A minibinder for a NifU family protein, one mutation at a time

The starting design was an 83-residue minibinder that laid its second and fourth helices against a largely helical surface of its target, a NifU family protein from an Anaerolineae bacterium. Every structure and binding outcome described here was computed, not measured.

Target sequence: MNDQTTPIPDLTVEQLVDLISHQIEVSHGGWVEFVEYDGKTLQVRLQGACVGCPMSQYTLAMGIGQTVKQYFPELEFVQAVP

Starting binder sequence: SNLDIFEEEVEEIEREIERAKSPEEVMERLMDFMDRAYKAVKSDEDRRRLIRIFRRLRDALERRGFHHAAIGLSQNIFVLERQ

In silico complex, binder last:
Amino acid sequence: MNDQTTPIPDLTVEQLVDLISHQIEVSHGGWVEFVEYDGKTLQVRLQGACVGCPMSQYTLAMGIGQTVKQYFPELEFVQAVP
Amino acid sequence: SNLDIFEEEVEEIEREIERAKSPEEVMERLMDFMDRAYKAVKSDEDRRRLIRIFRRLRDALERRGFHHAAIGLSQNIFVLERQ
């Protein structure tokens, strides 16, 4: 059961991605959909204003990747899928 | 405190951002700095200081036109503010 008042360390990877995605949507008009997390690789799908931007991988690594890694240190890769 | 060294380092990184020709030139430096700075946070005061440090970096990236990197910083700031 996830809500926005849940402390960050108690969230799953999917819930954390959804939280970050909501902030992106309200701020910049794009969003990120969780696809899969296998314990090492997080796969996401870029949507809206984020679609088709070749620089988005750097944003994913520094934004989502760094944030998620602080709570899930086994994370090694963040990948955007089509 | 724990973050004094990082507050000094951020001035150097701001200068690196200002002279960078592309966001790729600073991304490894930024990600290394962010990882080290996160590990140094031990208190709510440290967390608030880290938020200010990341806001400085975000603003420098925006001034330089590196908007995707700035969005990355904004994502980190957003999560830090909610702890």
């Amino acid at each position: 059961m996830n809500d926005q008042t849940t402390p960050i360390p108690d969230l799953t990877v999917e819930q954390l991605v959804d939280l970050i995605s909501h902030q992106i949507e309200v701020s910049h008009g794009g969003w990120v959909e969780f696809v899969e997390y296998d314990g090492k690789t997080l796969q996401v799908r870029l949507q809206g204003a984020c679609v088709g931007c070749p620089m988005s991988q750097y944003t994913l690594a520094m934004g989502i990747g760094q944030t998620v890694k602080q709570y899930f240190p086994e994370l090694e890769f963040v990948q955007a899928v089509p | 405190s724990n973050l004094d060294i990082f507050e000094e380092e951020v001035e150097e990184i701001e200068r690196e951002i200002e002279r960078a020709k592309s966001p790729e030139e600073v991304m490894e430096r930024l990600m290394d700095f962010m990882d080290r700075a996160y590990k140094a946070v031990k208190s709510d005061e440290d967390r608030r200081r880290l938020i200010r440090i990341f806001r400085r970096l975000r603003d420098a990236l925006e001034r330089r036109g590196f908007h995707h990197a700035a969005i990355g910083l904004s994502q980190n700031i957003f999560v830090l503010e909610r702890q």

Along binder helix 2, Met27, Met31, Met34, Asp35 and Tyr38 followed the target from Tyr58 to Gln70. On helix 4, Gln75, Phe78 and Val79 covered a patch around target Leu19, Ile20 and Ile24, while binder Asn76 hydrogen-bonded to target Thr67 and the Met62 backbone. Each trial was compared with the baseline, meaning the best design up to that point.

The first trial was V79I, and its predicted binding outlook was neutral. Binder Val79 already rested against target Ile8, Ile20, Thr67 and Tyr71. Isoleucine, one carbon larger, kept these neighbours and also reached target Leu19, but the added contact brought no clear gain, and valine stayed.

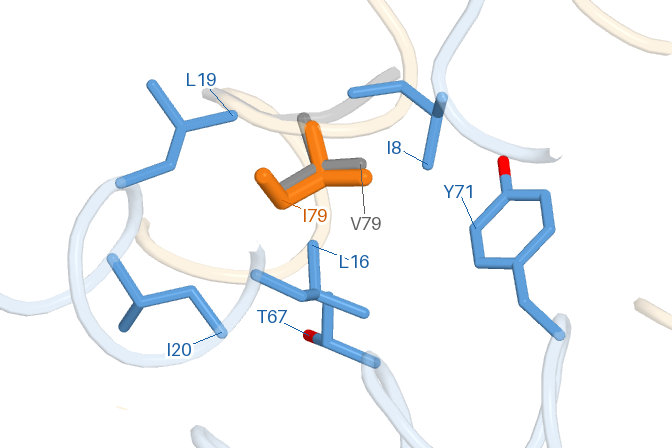
V79I, with the old side chain in gray, the new one in orange, and target Ile8, Leu16, Leu19, Ile20, Thr67 and Tyr71 in blue. Throughout, dashed lines are the polar contacts of just the one model drawn; a bond that most other predictions lack is treated as absent in the text.

G72N, on helix 4, left the design a far weaker binder in the prediction. Binder Gly72 had only grazed target Met62 and Gly63, and the asparagine variant could not be placed reliably. Glycine has no side chain, so it probably allowed a close approach between helices that asparagine obstructed.

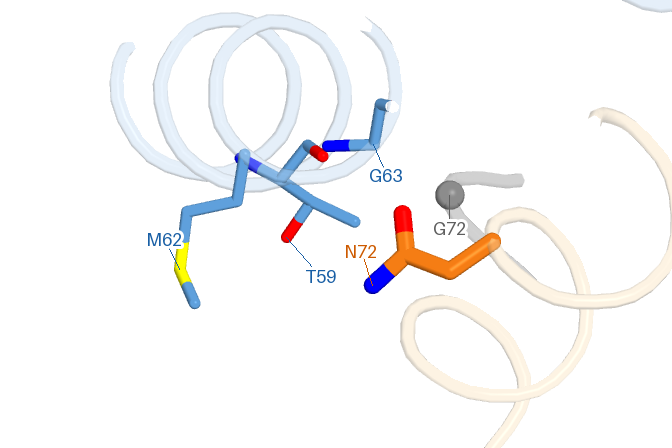
G72N beside target Thr59, Met62 and Gly63.

What D35S did, basically, was reduce predicted binding sharply. Binder Asp35 had formed a salt bridge with target Lys69, and with the short, uncharged serine no dependable complex emerged. This baseline appeared to rely on the charge pair.

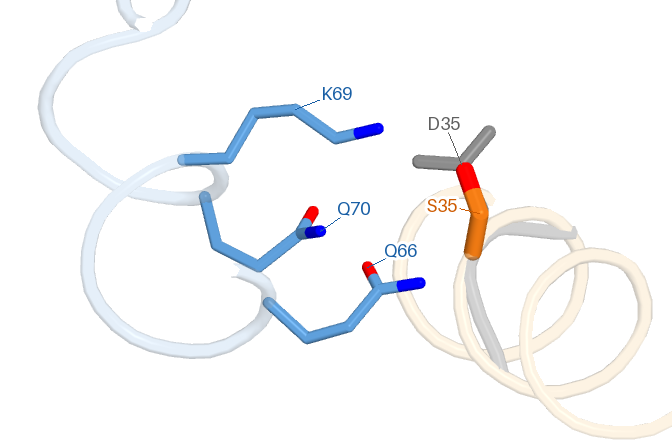
D35S overlaid on the baseline's pose, with target Gln66, Lys69 and Gln70.

Relative to the baseline, I71V did not appreciably alter the modelled association. Binder Ile71, on helix 4, leaned on target His28, and the smaller valine did too, although binder Val79 lost touch with target Ile20. Either branched hydrophobic residue seemed adequate, and isoleucine was retained.

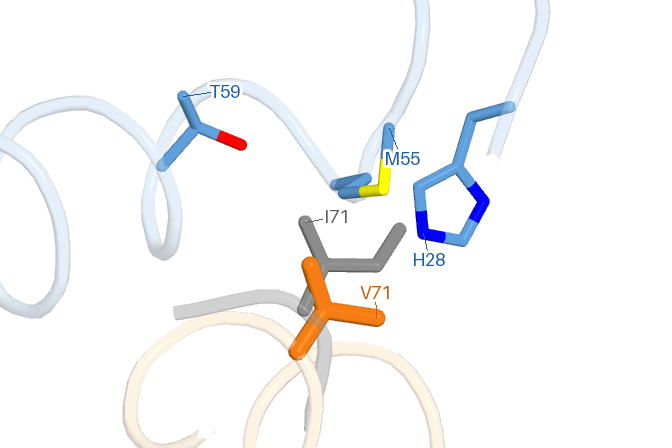
I71V with target His28, Met55 and Thr59.

Against the target, the D35R form was predicted to perform far worse than the baseline. It put a positive charge where binder Asp35 had paired with the positive Lys69 of the target, and its placement became uncertain. Charge repulsion and arginine's bulk may both have compounded the loss of the salt bridge.

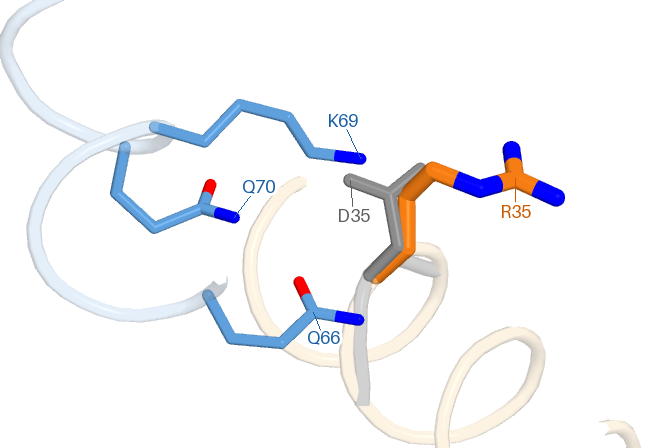
D35R overlaid on the baseline's pose, near target Gln66, Lys69 and Gln70.

With I71H, binding was expected to fall far below the baseline. Isoleucine and valine had both sat against target His28, but histidine yielded no trustworthy arrangement. Its flat, more polar ring presumably fitted poorly in a spot that accepted compact aliphatic groups.

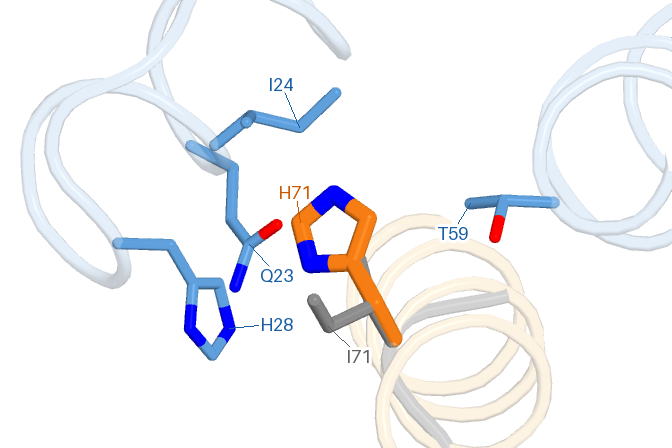
I71H overlaid on the baseline's pose, among target Gln23, Ile24, His28 and Thr59.

For M34L, the computed binding outlook was negative. Binder Met34 had lain against target Met62 and Gln66, whereas the leucine variant had no well-defined position. Both residues are hydrophobic, so shape was the likelier issue: branched leucine cannot bend as methionine does. The starting design remained the baseline.

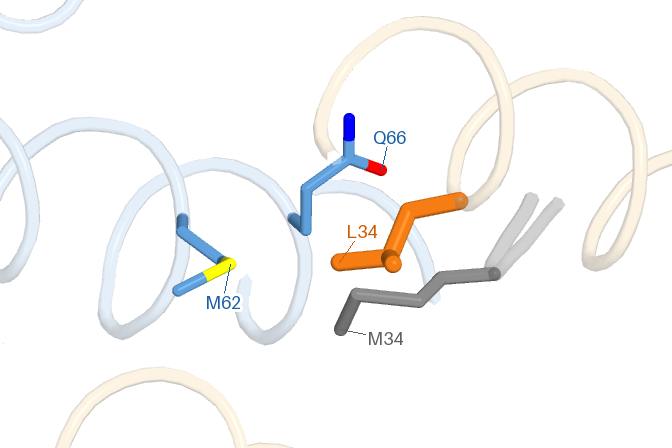
M34L next to target Met62 and Gln66.

M27F made the design a stronger predicted binder. Binder Met27 had contacted target Tyr58 and Met62, and phenylalanine kept both while adding Ala61. Elsewhere, target Met62 gained a contact with binder Ala69 and lost one with binder Met34. The broad aromatic ring probably covered this hydrophobic patch more fully, and the mutation entered the baseline.

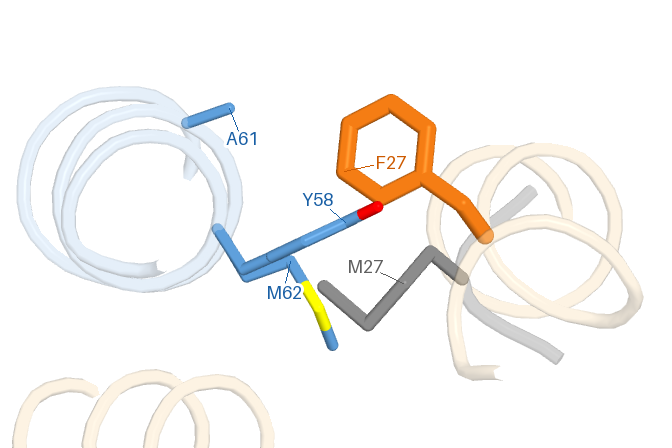
M27F with target Tyr58, Ala61 and Met62.

Relative to that new baseline, Q75I greatly strengthened the modelled association. Binder Gln75 had sat against target Ile20, Ile24 and Gly63 and hydrogen-bonded to the Ile64 backbone. Isoleucine kept the packing and gave up the bond. Burying a polar amide costs its interactions with water, so a hydrocarbon side chain plausibly suited these greasy neighbours better.

Contacts also shifted farther away. Binder Glu24 gained a backbone hydrogen bond with target Tyr58, binder Met34 regained target Met62, and binder Ala69 traded Met62 for Tyr58. Binder Phe27 lost target Ala61, and binder His68 lost a backbone hydrogen bond with target Thr59. Q75I was carried forward alongside M27F.

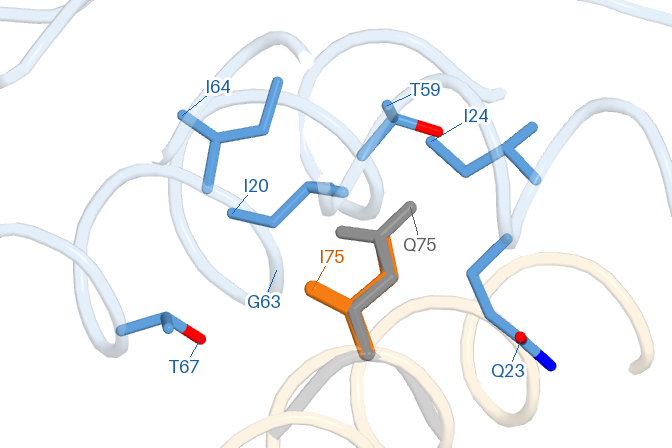
Q75I among target Ile20, Ile24, Gly63, Ile64 and Thr67.

Tried on this baseline, the D35S form was predicted to perform on a par with it. The salt bridge to target Lys69 disappeared, and serine merely brushed target Gln66. The same mutation had been very damaging in the starting design, which suggests that the improved interface could now absorb the loss. With nothing gained, binder Asp35 stayed.

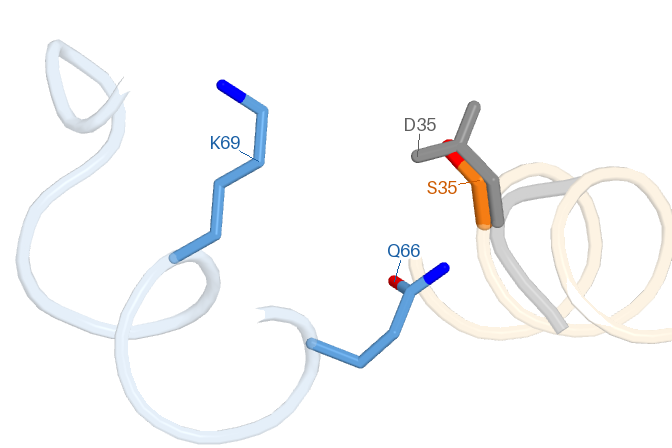
D35S beside target Gln66 and Lys69.

Once M31T was introduced, binding was expected to decrease. Binder Met31 had stretched across target Ala61, Met62 and Gln66, but threonine preserved only the backbone hydrogen bond with Gln66, probably being too short to cover that surface. Binder Met34 also lost target Met62, and new contacts from binder Phe27, Ala69 and Arg82 did not compensate.

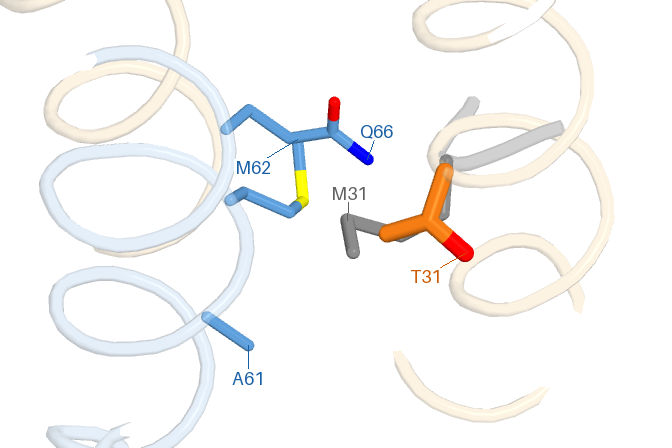
M31T with target Ala61, Met62 and Gln66.

The predicted outlook for H68Q was neutral. Binder His68, on helix 4, touched target Cys53 and Met55, while glutamine touched Met55 and Tyr58, and binder Arg82 picked up target Leu19. This looked like an even exchange between polar side chains of similar reach, and the baseline was unchanged.

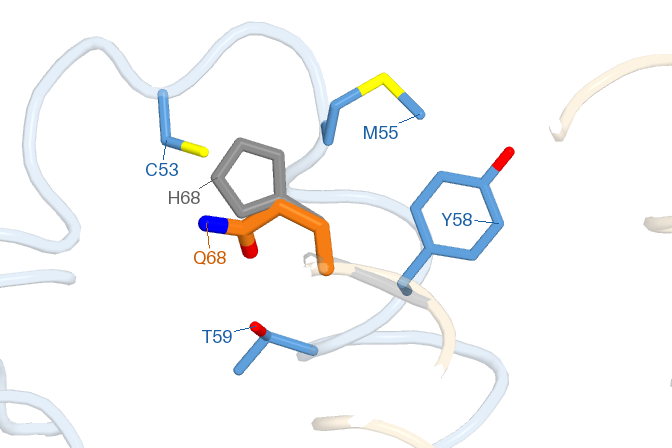
H68Q near target Cys53, Met55, Tyr58 and Thr59.

M34W left the design a much weaker binder by prediction. Where methionine had fitted against target Met62 and Gln66, tryptophan gave no convincing complex. Taken with the leucine result, this suggested a space that suited a slender, flexible chain and had little room for a rigid double ring.

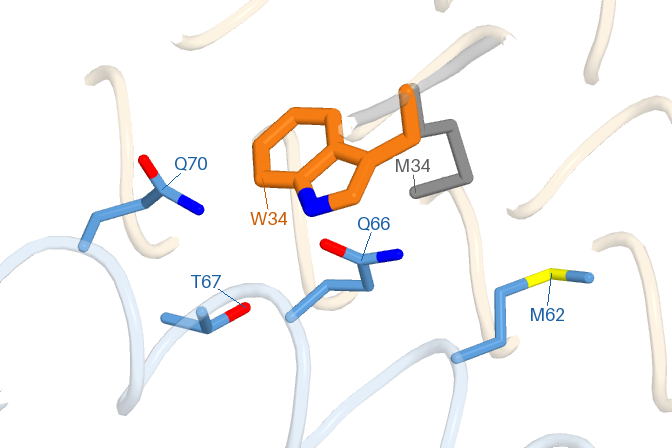
M34W overlaid on the baseline's pose, with target Met62, Gln66, Thr67 and Gln70.

In essence, F78K reduced computed binding. Binder Phe78 had covered target Leu19 and Gln23, and lysine held on to Gln23 alone. Binder Arg82 came into contact with Leu19, but that was apparently a poor substitute for an aromatic ring over the nonpolar leucine.

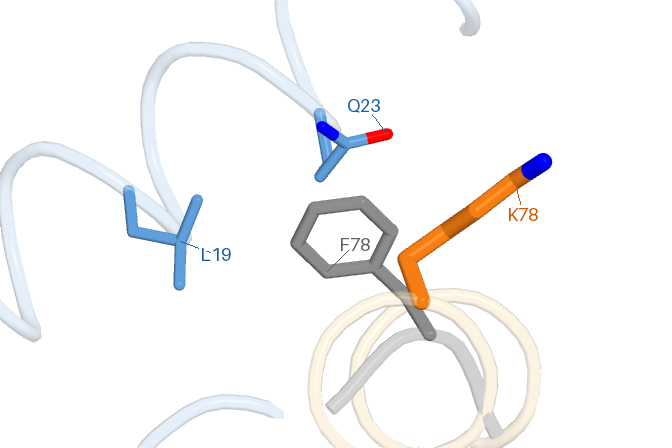
F78K beside target Leu19 and Gln23.

Compared with the baseline, A69S left the predicted association about the same. Binder Ala69, on helix 4, met target Tyr58, whereas serine met Met62. Binder Phe27 regained target Ala61, and binder His68 lost target Cys53. Either small residue seemed to fit, and alanine was kept.

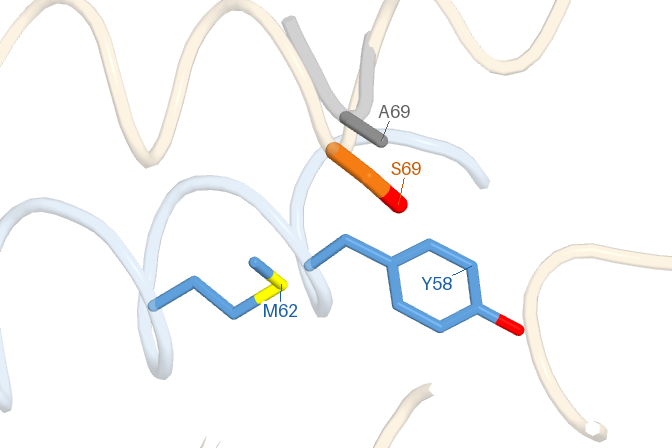
A69S with target Tyr58 and Met62.

The F27S form performed worse than the baseline in the prediction. Binder Phe27 had spanned target Gln57, Tyr58 and Met62, but serine reached only Tyr58. Since phenylalanine had also outdone methionine, this position appeared to reward a broad hydrophobic surface.

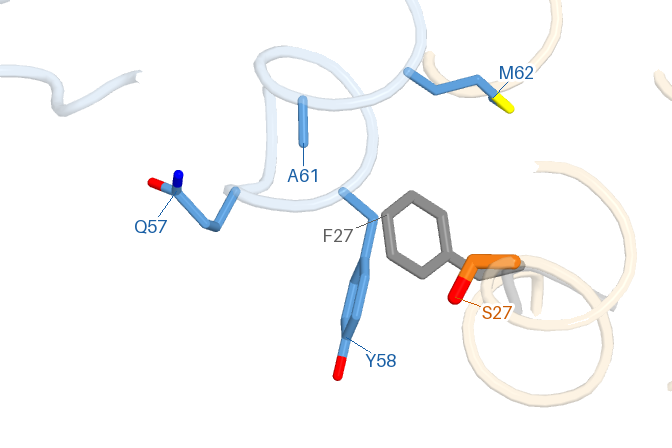
F27S near target Gln57, Tyr58, Ala61 and Met62.

With L73Q, binding was expected to drop steeply. Binder Leu73 made only glancing contact with target Met62, yet the glutamine variant could not be positioned with any certainty. The contacts did not explain so large an effect, although leucine may have helped hold the binder's own helices together.

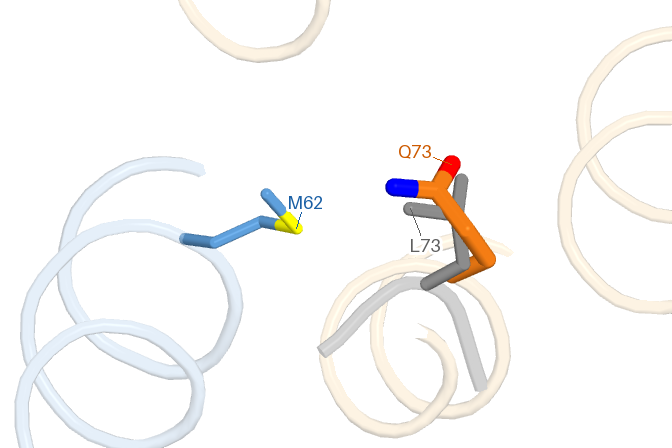
L73Q overlaid on the baseline's pose, next to target Met62.

For M31K, the modelled outlook was strongly negative. Like threonine, lysine kept the backbone hydrogen bond with target Gln66 but lost methionine's packing against Ala61, Met62 and Gln66. The links from binder Glu24, Met34 and Asp35 to target Tyr58, Met62 and Lys69, respectively, also vanished, though binder Phe27 gained target Ala61. Lysine is long enough, so its charge was the likely problem on this mostly nonpolar surface.

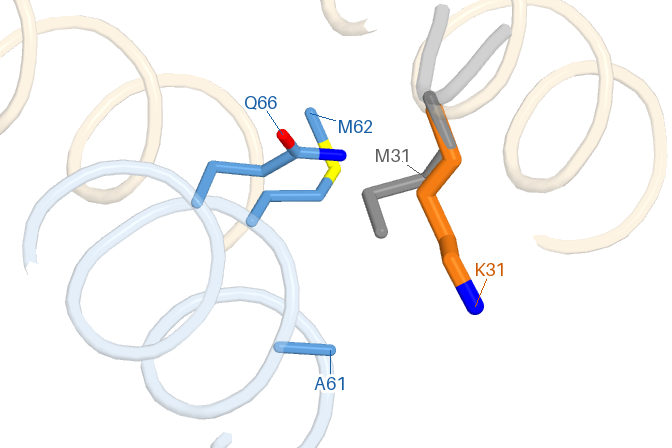
M31K with target Ala61, Met62 and Gln66.

G72F made the design a far weaker predicted binder. Binder Gly72 lay just within reach of target Tyr58, Met62 and Gly63, and with phenylalanine no reliable binding mode was found. Polar asparagine and hydrophobic phenylalanine had now fared alike here, pointing to a lack of room.

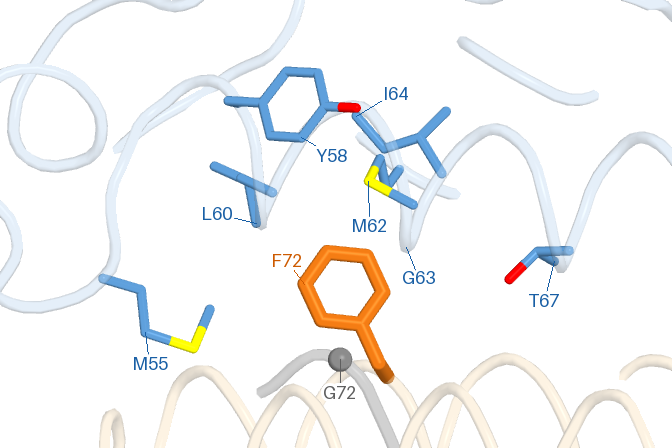
G72F among target Tyr58, Met62, Gly63 and their neighbours.

The best design overall carried M27F and Q75I. It was predicted to bind far better than the starting design, and its interface was modelled with confidence.

Final binder sequence: SNLDIFEEEVEEIEREIERAKSPEEVFERLMDFMDRAYKAVKSDEDRRRLIRIFRRLRDALERRGFHHAAIGLSINIFVLERQ

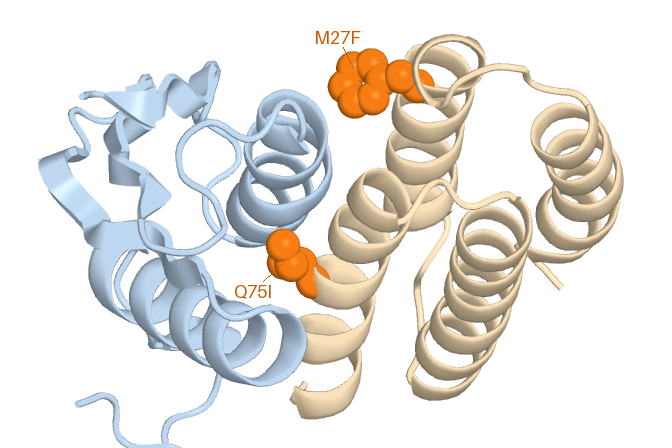
The whole final complex, with the target in pale blue, the binder in pale orange, and the M27F and Q75I side chains as orange spheres.

The predictions favored hydrophobic coverage of two target patches. Around target Tyr58, Ala61 and Met62, they preferred an aromatic ring at binder position 27 and flexible methionines at 31 and 34. Around target Leu19, Ile20 and Ile24, they preferred isoleucine at binder position 75 and phenylalanine at 78, with either valine or isoleucine serving at 79 and at nearby 71. Binder Gly72 and Leu73 were worth keeping despite their faint contacts, while positions 68 and 69 tolerated modest swaps.

Among the binder's polar residues, Asp35 opposite target Lys69 was the safest choice, though serine sufficed in the improved design, and Asn76 kept its hydrogen bonds but was never varied. On the binder, the predictions disfavored added bulk at 72, leucine or tryptophan at 34, small polar residues at 27 or 31, polar replacements at 71 or 73, and positive charge at 31, 35 or 78.